Designing a nanobody against RsfS

The target is the ribosomal silencing factor RsfS from a Phycisphaerae bacterium.

Target sequence: MGRRAVKAKKDARLREAMTAGAVTRTARRGTSNAQQAAALRLAVDSARVLADDRCEDVLVLDLRGLSGFCDYFVIATGTSDRQMRATCEHVEDLAADRGEKPFSRAGMDGSSWLILDFVDVVVHVFDSEHRDYYELETLWGDAPRIEWQR

Starting nanobody, numbered sequentially along the chain: QVQLVESGGGLVQAGGSLRLSCAASGSSFIVLGAGWYRQAPGKERELVAAINAGGTTKYADSVKGRFTISRDNAKNTVYLQMNSLKPEDTAVYYCNFELLVGSGRGVSYQEYWGKGTPVTVSS

Structure prediction before any mutation:
């Protein structure tokens, strides 16, 4: 699957997103100590779930003070479509046990890039080709990496 | 909502230089990548140059060594420096942004296109 095929899938997803509406993401980011602690815990525990499920190159980026998009990125490389879907479900289960569910999900069926959006924490699971293509973590090469391993 | 502002085109003699710029502004978004495409009359739009989040670049063979793409992440702006221009570079140039956009419906991938910037290279 070359870059042109990837672009075609992105274009289809863009058209779907544009027809879904124009309301900006306005969900309040956590400002209380409890909300900030919950976001950090979710980011760290999500990384651990992804790694336990055999995702590779798992990292947590602290974007506070660097981006208004969210507080933490969790980024991992999955090994197959099935494994990627299963590990994302496990992250959702982890979040649900804490009374949290994704504000949104993104990705394509049989997708090469899955996103779980918890507002303060955004989880990215790429296949290896798309991890290398986007190099998303390099946007914040100077951002602190949060230690997530036990 | 995201808006693009383009500048820098125009008429130039062969051998000359132009610098195009394209800035994205609006609500919460992350620039995943950016690029420049061009379309000459009667032809299909073609990639000229692209740059990803990490700064890795790609160029059409016809412009390698003459054109340079760069980005300023603080300004969400992409630039195309076009040197040693030839008449065959005459086209409308379109910037393109690949974004993650935060909306009231959540995070989504979106692709935005500039309105186009005419560049004419005379003999």
């Amino acid at each position: 699957m070359g870059r042109r095929a990837v672009k075609a899938k992105k274009d289809a997803r863009l058209r779907e997103a544009m027809t879904a509406g124009a309301v900006t993401r306005t969900a309040r980011r956590g400002t209380s100590n409890a909300q900030q602690a919950a976001a950090l815990r979710l980011a760290v525990d999500s990384a651990r779930v992804l790694a336990d499920d055999r995702c590779e190159d798992v990292l947590v980026l602290d974007l506070r003070g660097l981006s208004g998009f969210c507080d933490y990125f969790v980024i991992a490389t999955g090994t197959s479509d099935r494994q990627m879907r299963a590990t994302c479900e496990h992250v959702e289960d982890l979040a649900a046990d804490r009374g949290e569910k994704p504000f949104s999900r993104a990705g394509m069926d049989g997708s090469s890039w899955l996103i779980l959006d918890f507002v303060d924490v955004v989880v990215h699971v790429f296949d290896s080709e798309h991890r290398d293509y986007y190099e998303l973590e390099t946007l914040w090469g100077d951002a602190p990496r949060i230690e997530w391993q036990r | 909502q995201v808006q693009l502002v383009e500048s820098g085109g125009g008429l130039v003699q062969a051998g000359g230089s132009l610098r195009l710029s394209c800035a994205a502004s609006g609500s919460s978004f992350i620039v995943l990548g950016a690029g420049w495409y061009r379309q000459a009359p009667g032809k299909e739009r073609e990639l000229v140059a692209a740059i990803n989040a990490g700064g890795t670049t790609k160029y059409a063979d016809s412009v390698k060594g003459r054109f340079t793409i760069s980005r300023d992440n603080a300004k969400n702006t992409v630039y195309l420096q076009m040197n040693s221009l030839k008449p065959e570079d005459t086209a409308v140039y379109y910037c393109n942004f690949e974004l993650l956009v935060g909306s009231g419906r959540g995070v989504s991938y979106q692709e935005y296109w500039g309105k186009g910037t005419p560049v004419t290279v005379s003999s």

All structures and binding effects here are computed rather than measured, so they may be mistaken.

Problem: In the starting nanobody, our baseline, G54 in CDR2 hydrogen-bonds through its backbone to target T138, and G106 in CDR3 grazes target R25, F103, S104 and D117. What does G54S/G106N do?

Solution: The candidate is predicted to bind worse, and no reliable pose emerges. Glycine allows tight turns and close approaches, so either new side chain might interfere. The baseline stays.

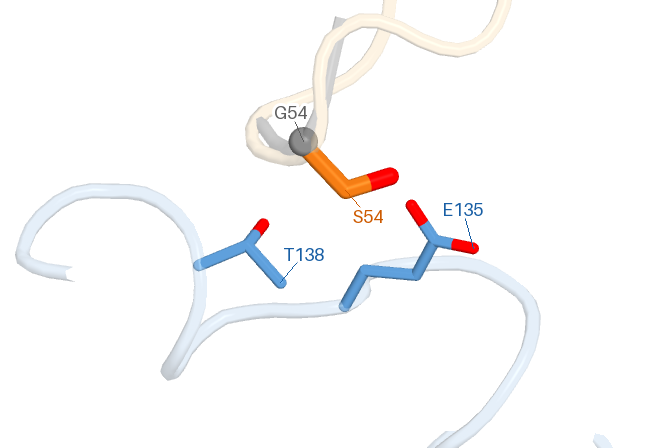
G54S near target E135 and T138, with the old side chain gray, the new one orange and target residues blue. In every panel, a dashed line is a polar contact in that particular model; the discussion ignores those that don't recur across predictions.

Problem: Binder N52 in CDR2 hydrogen-bonds to the backbone of target Y133. How does N52H fare?

Solution: Computed binding goes down, and the pose becomes uncertain. Histidine can also form hydrogen bonds, but its ring may be too bulky here. Asparagine remains.

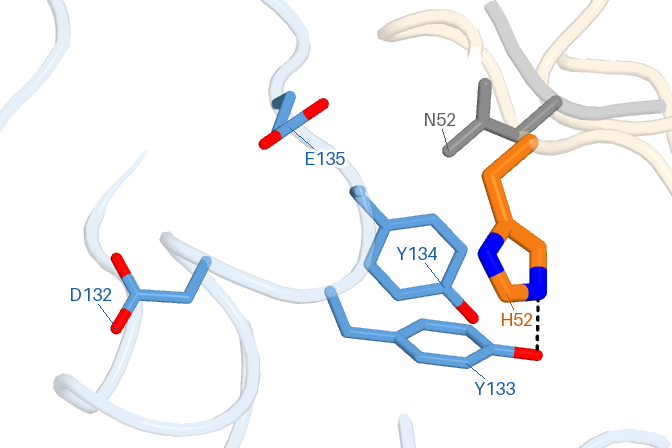
N52H beside target D132, Y133, Y134 and E135.

Problem: Binder G102 in CDR3 makes only faint contact with target R25 and F69. What follows from G102R?

Solution: It is predicted to bind far better and becomes the baseline. The arginine forms a salt bridge with target D117, hydrogen-bonds to the backbones of F69 and V119, and rests against F69. Its long chain and charged tip probably suit this mix of aromatic surface and oxygen atoms, outweighing the lost packing between binder V107 and target R25.

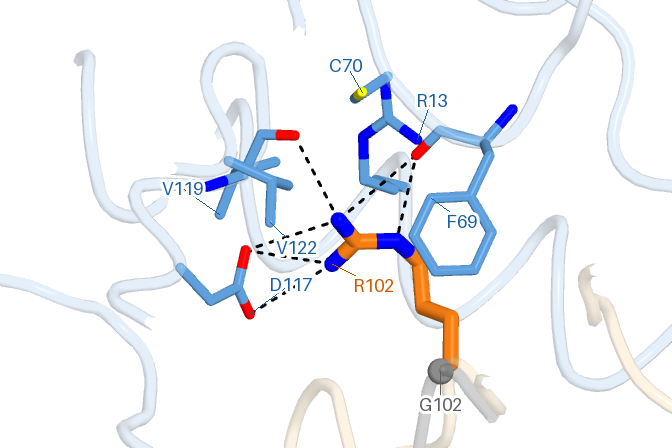
G102R among target F69, C70, D117, V119 and V122.

Problem: In CDR3, E98 hydrogen-bonds to target Y134, while G106 skims target F103, S104 and D117. What happens with E98I/G106F?

Solution: This candidate is far inferior by the score, has no dependable pose, and is dropped. Isoleucine cannot make glutamate's hydrogen bond, and phenylalanine may crowd the loop. Either could be responsible.

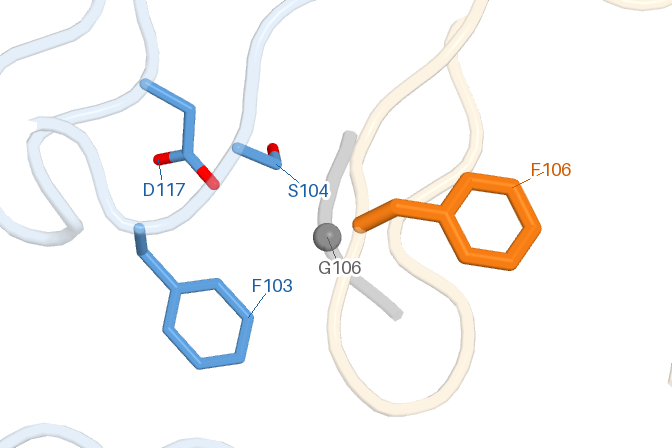
G106F near target F103, S104 and D117.

Problem: Binder A53 in CDR2 sits against target L139, and G106 still skims the target around S104. What is the effect of A53Y/G106Y?

Solution: Computed binding falls sharply, and the model cannot place the nanobody with confidence. One or both positions may lack room for a ring, and neither tyrosine is kept.

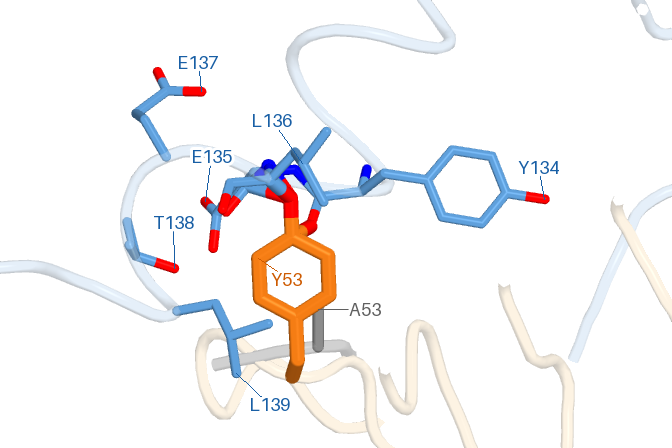
A53Y beside the target stretch from Y134 to L139.

Problem: Binder R105 in CDR3 lightly touches target F103 and S104. What does reversing its charge with R105E do?

Solution: The replacement is predicted to be harmless but no help, so the baseline stands. The pose shifts, yet glutamate brushes the same residues, suggesting that charge matters little here.

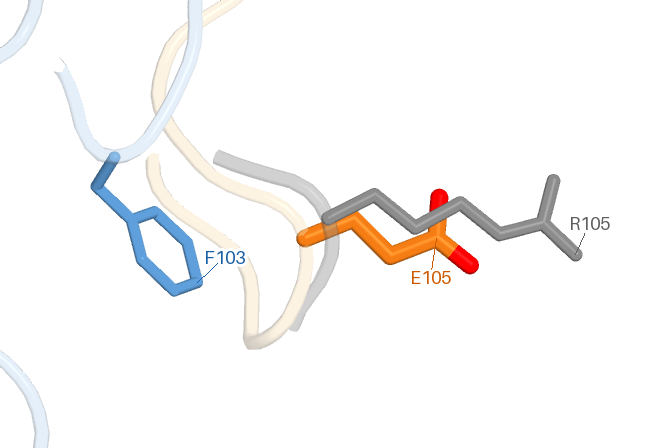
R105E near target F103.

Problem: In the current baseline, N52 hydrogen-bonds to target E135 as well as the Y133 backbone. What comes of N52T?

Solution: Computed binding goes up, and threonine is carried forward. It keeps the bond to E135 but not the one to Y133. As the pose adjusts, binder Y109 settles against target Y134, and binder T56 loses its hydrogen bond to E135. A compact polar side chain may let the nanobody seat better, though the contacts alone do not explain the gain.

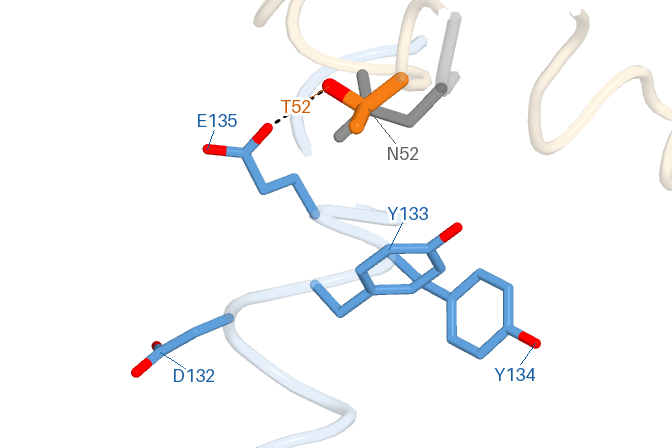
N52T beside target D132, Y133, Y134 and E135.

Problem: In CDR3, V101 brushes target F69, while R102 engages target F69, D117 and V119. How does V101K/R102Y compare?

Solution: It is predicted to bind much worse and is set aside. The lysine finds no lasting partner. The tyrosine lies against target R25, F69 and V122, but arginine's polar bonds are gone, and binder L100 and V107 leave F69 in the shifted pose. Losing arginine is a likely cause, although the lysine may contribute.

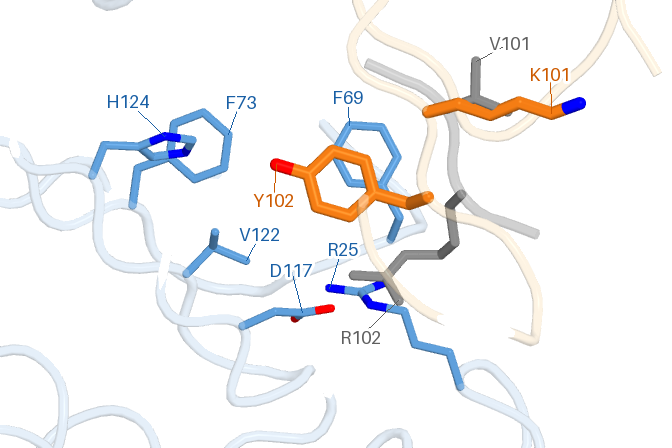
R102Y and V101K with target R25, F69, D117 and V122.

Problem: Binder S28 in CDR1 grazes target G68 and F69, and L100 in CDR3 nestles against target F69 and W113. What does S28G/L100W do?

Solution: The pair is predicted to be very harmful and yields no trustworthy pose. Tryptophan may overfill the space leucine occupies, or glycine may loosen CDR1. The baseline is unchanged.

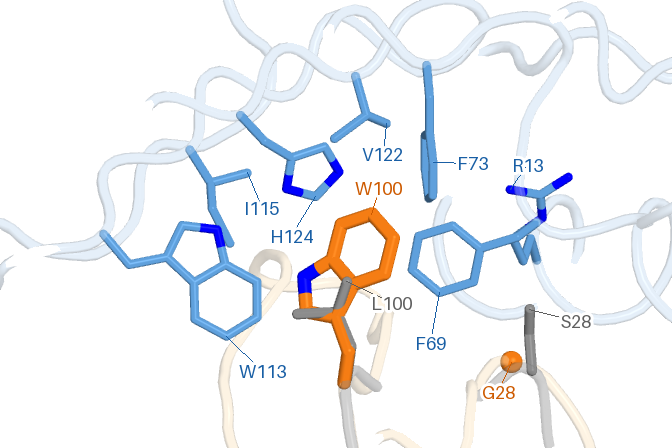
L100W and S28G with target F69, F73, W113 and I115.

Problem: Binder R102 pairs with target D117 and bonds to the F69 and V119 backbones. What happens with R102D?

Solution: Computed binding drops steeply, so arginine stays. The pose moves, and aspartate forms a salt bridge with target R25 while still touching F69. Binder G104 and V107 even gain backbone hydrogen bonds. These apparently cannot replace arginine's network, and a negative charge is a poor match for nearby D117.

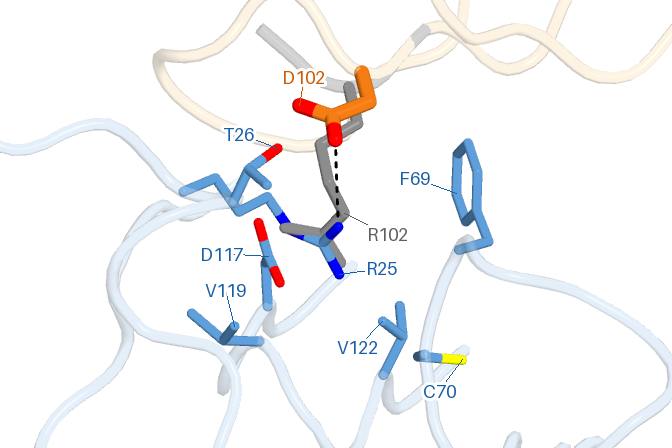
R102D among target R25, F69, D117 and V119.

Problem: Besides its polar bonds, R102 has a nonpolar stem that can lie against target F69. How does R102I fare?

Solution: It is far inferior by the score and is discarded. Isoleucine contacts target R25 and F69 but offers no charge or side-chain hydrogen bonds, and binder L100 and V107 lose their hold on F69. Nonpolar contact alone seems insufficient here.

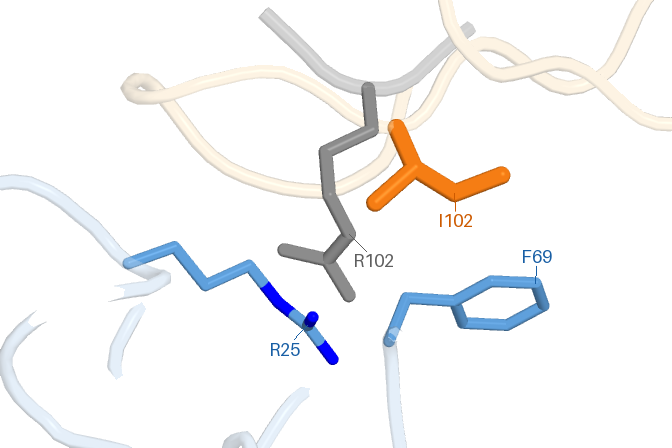
R102I beside target R25 and F69.

Problem: In CDR3, S103 just reaches target F103, and G106 lies lightly against target F103, S104 and D117. What follows from S103A/G106L?

Solution: The candidate is predicted to bind far worse and is not kept. Alanine has no stable contact, and leucine only grazes target A22. Binder V107 loses its backbone bond to target S104 and its packing with I115. Every candidate replacing G106 has lost ground, hinting that the loop needs glycine's flexibility, but each carried another replacement too.

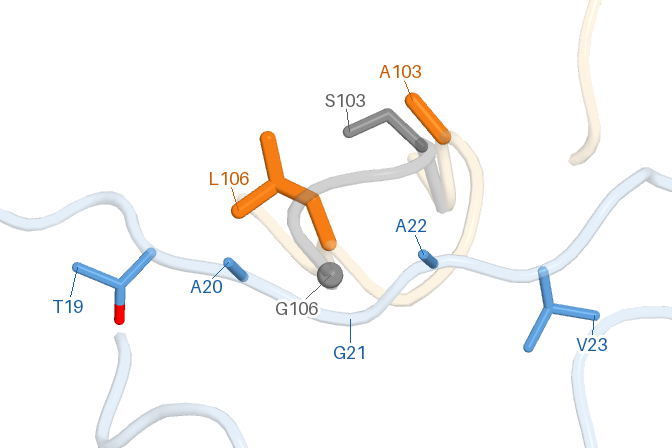
G106L and S103A with the target stretch from T19 to V23.

Problem: Binder T56 in CDR2 now has only a glancing contact with target E135. What does T56S do?

Solution: Computed binding is about level, and threonine stays. Serine keeps that faint contact despite a shift in pose, so the methyl group probably contributes little.

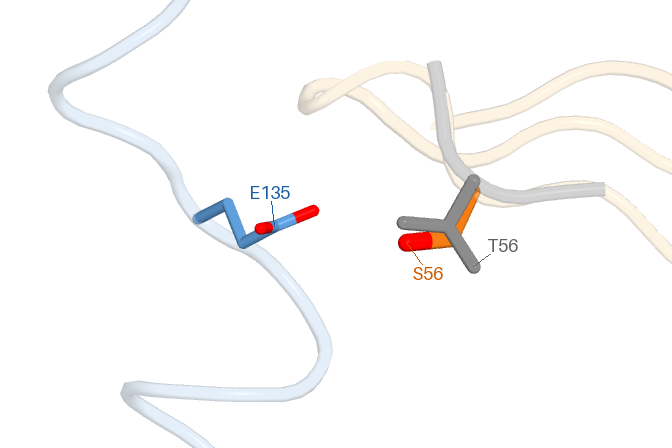
T56S near target E135.

Problem: R102 reaches target F69, D117 and V119. With T52 now in place, what is the effect of reverting it through R102G?

Solution: The reversion is predicted to be harmful and is dropped. Glycine only skims target R25 and F69, and the salt bridge and hydrogen bonds vanish. The loss is smaller than with aspartate or isoleucine, suggesting that a mismatched side chain costs more than none.

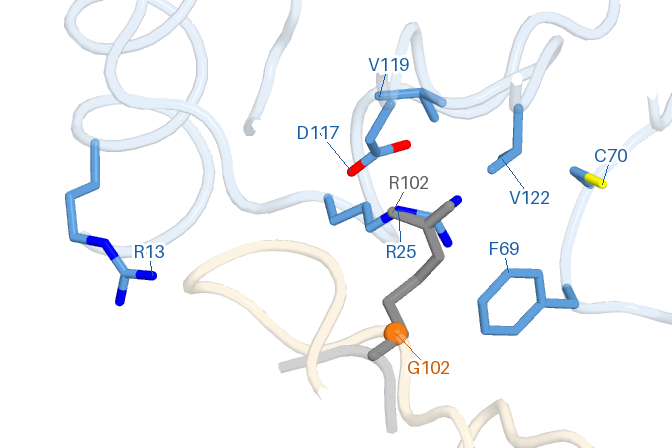
R102G with target R25, F69, D117 and V119.

Problem: Binder A53 rests its methyl group on target L139. How does A53M compare?

Solution: It is inferior by the score, so alanine remains. Methionine still meets L139, but the pose changes, separating binder V107 from target I115 and binder Y109 from target Y134. The longer side chain may push the nanobody out of position.

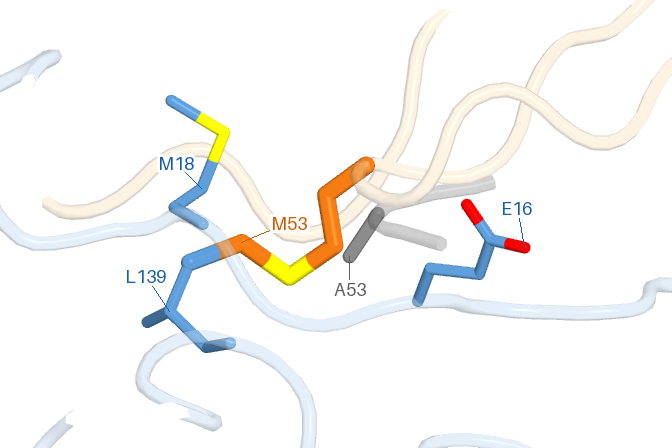
A53M near target E16, M18 and L139.

Problem: In CDR3, V107 lies against target F69, I115 and D117 and has a backbone hydrogen bond to S104, while Y109 leans on target Y134. What comes of V107I/Y109L?

Solution: The pair is predicted to bind better and is adopted. In the shifted pose, isoleucine retains valine's packing and adds target V122, though the S104 bond is lost. Leucine trades Y134 for target M108 and W113. Both plausibly fit the nonpolar face of the target's strands, but neither can take the credit alone.

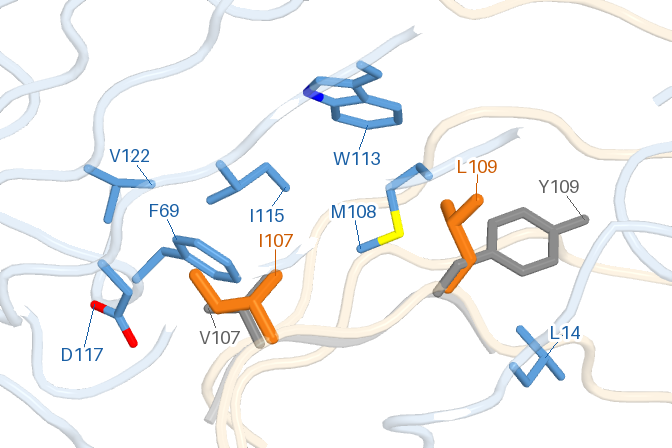
V107I and Y109L with target F69, M108, W113, I115, D117 and V122.

The best design overall carries N52T/G102R/V107I/Y109L. It has a confident modelled interface and is predicted to bind far better than the start.

Final sequence: QVQLVESGGGLVQAGGSLRLSCAASGSSFIVLGAGWYRQAPGKERELVAAITAGGTTKYADSVKGRFTISRDNAKNTVYLQMNSLKPEDTAVYYCNFELLVRSGRGISLQEYWGKGTPVTVSS

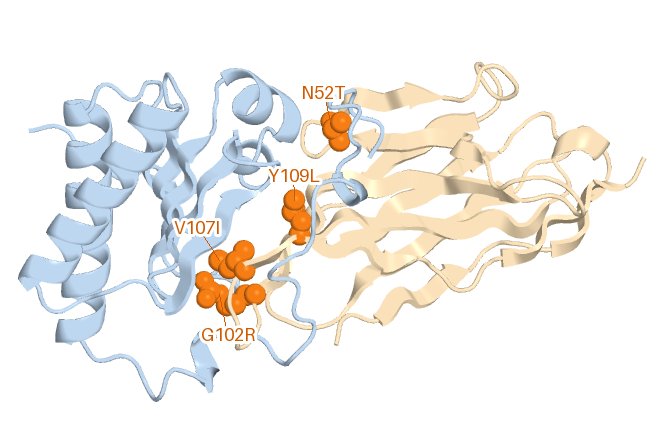
The final complex, with the target pale blue, the binder pale orange and the side chains that differ from the start as orange spheres.

The predictions favor, above all, arginine at binder position 102, where it reaches target D117 and the backbones of F69 and V119. Around it they favor medium-sized aliphatic side chains: L100 against target F69 and W113, I107 against F69, I115 and V122, and L109 against M108 and W113. Binder I30 and L32, never varied, extend this nonpolar surface to target F73, Y134 and W140.

In CDR2 the predictions favor small residues, with threonine at 52, alanine at 53 against target L139, and perhaps glycine at 54, whose backbone bonds to target E135 in the final model. Binder positions 56 and 105 tolerate the replacements tried. The computed results argue against giving up R102 or adding bulk at 52 or 53. Replacing E98, L100 or G106 also looks risky, though that evidence comes only from paired replacements.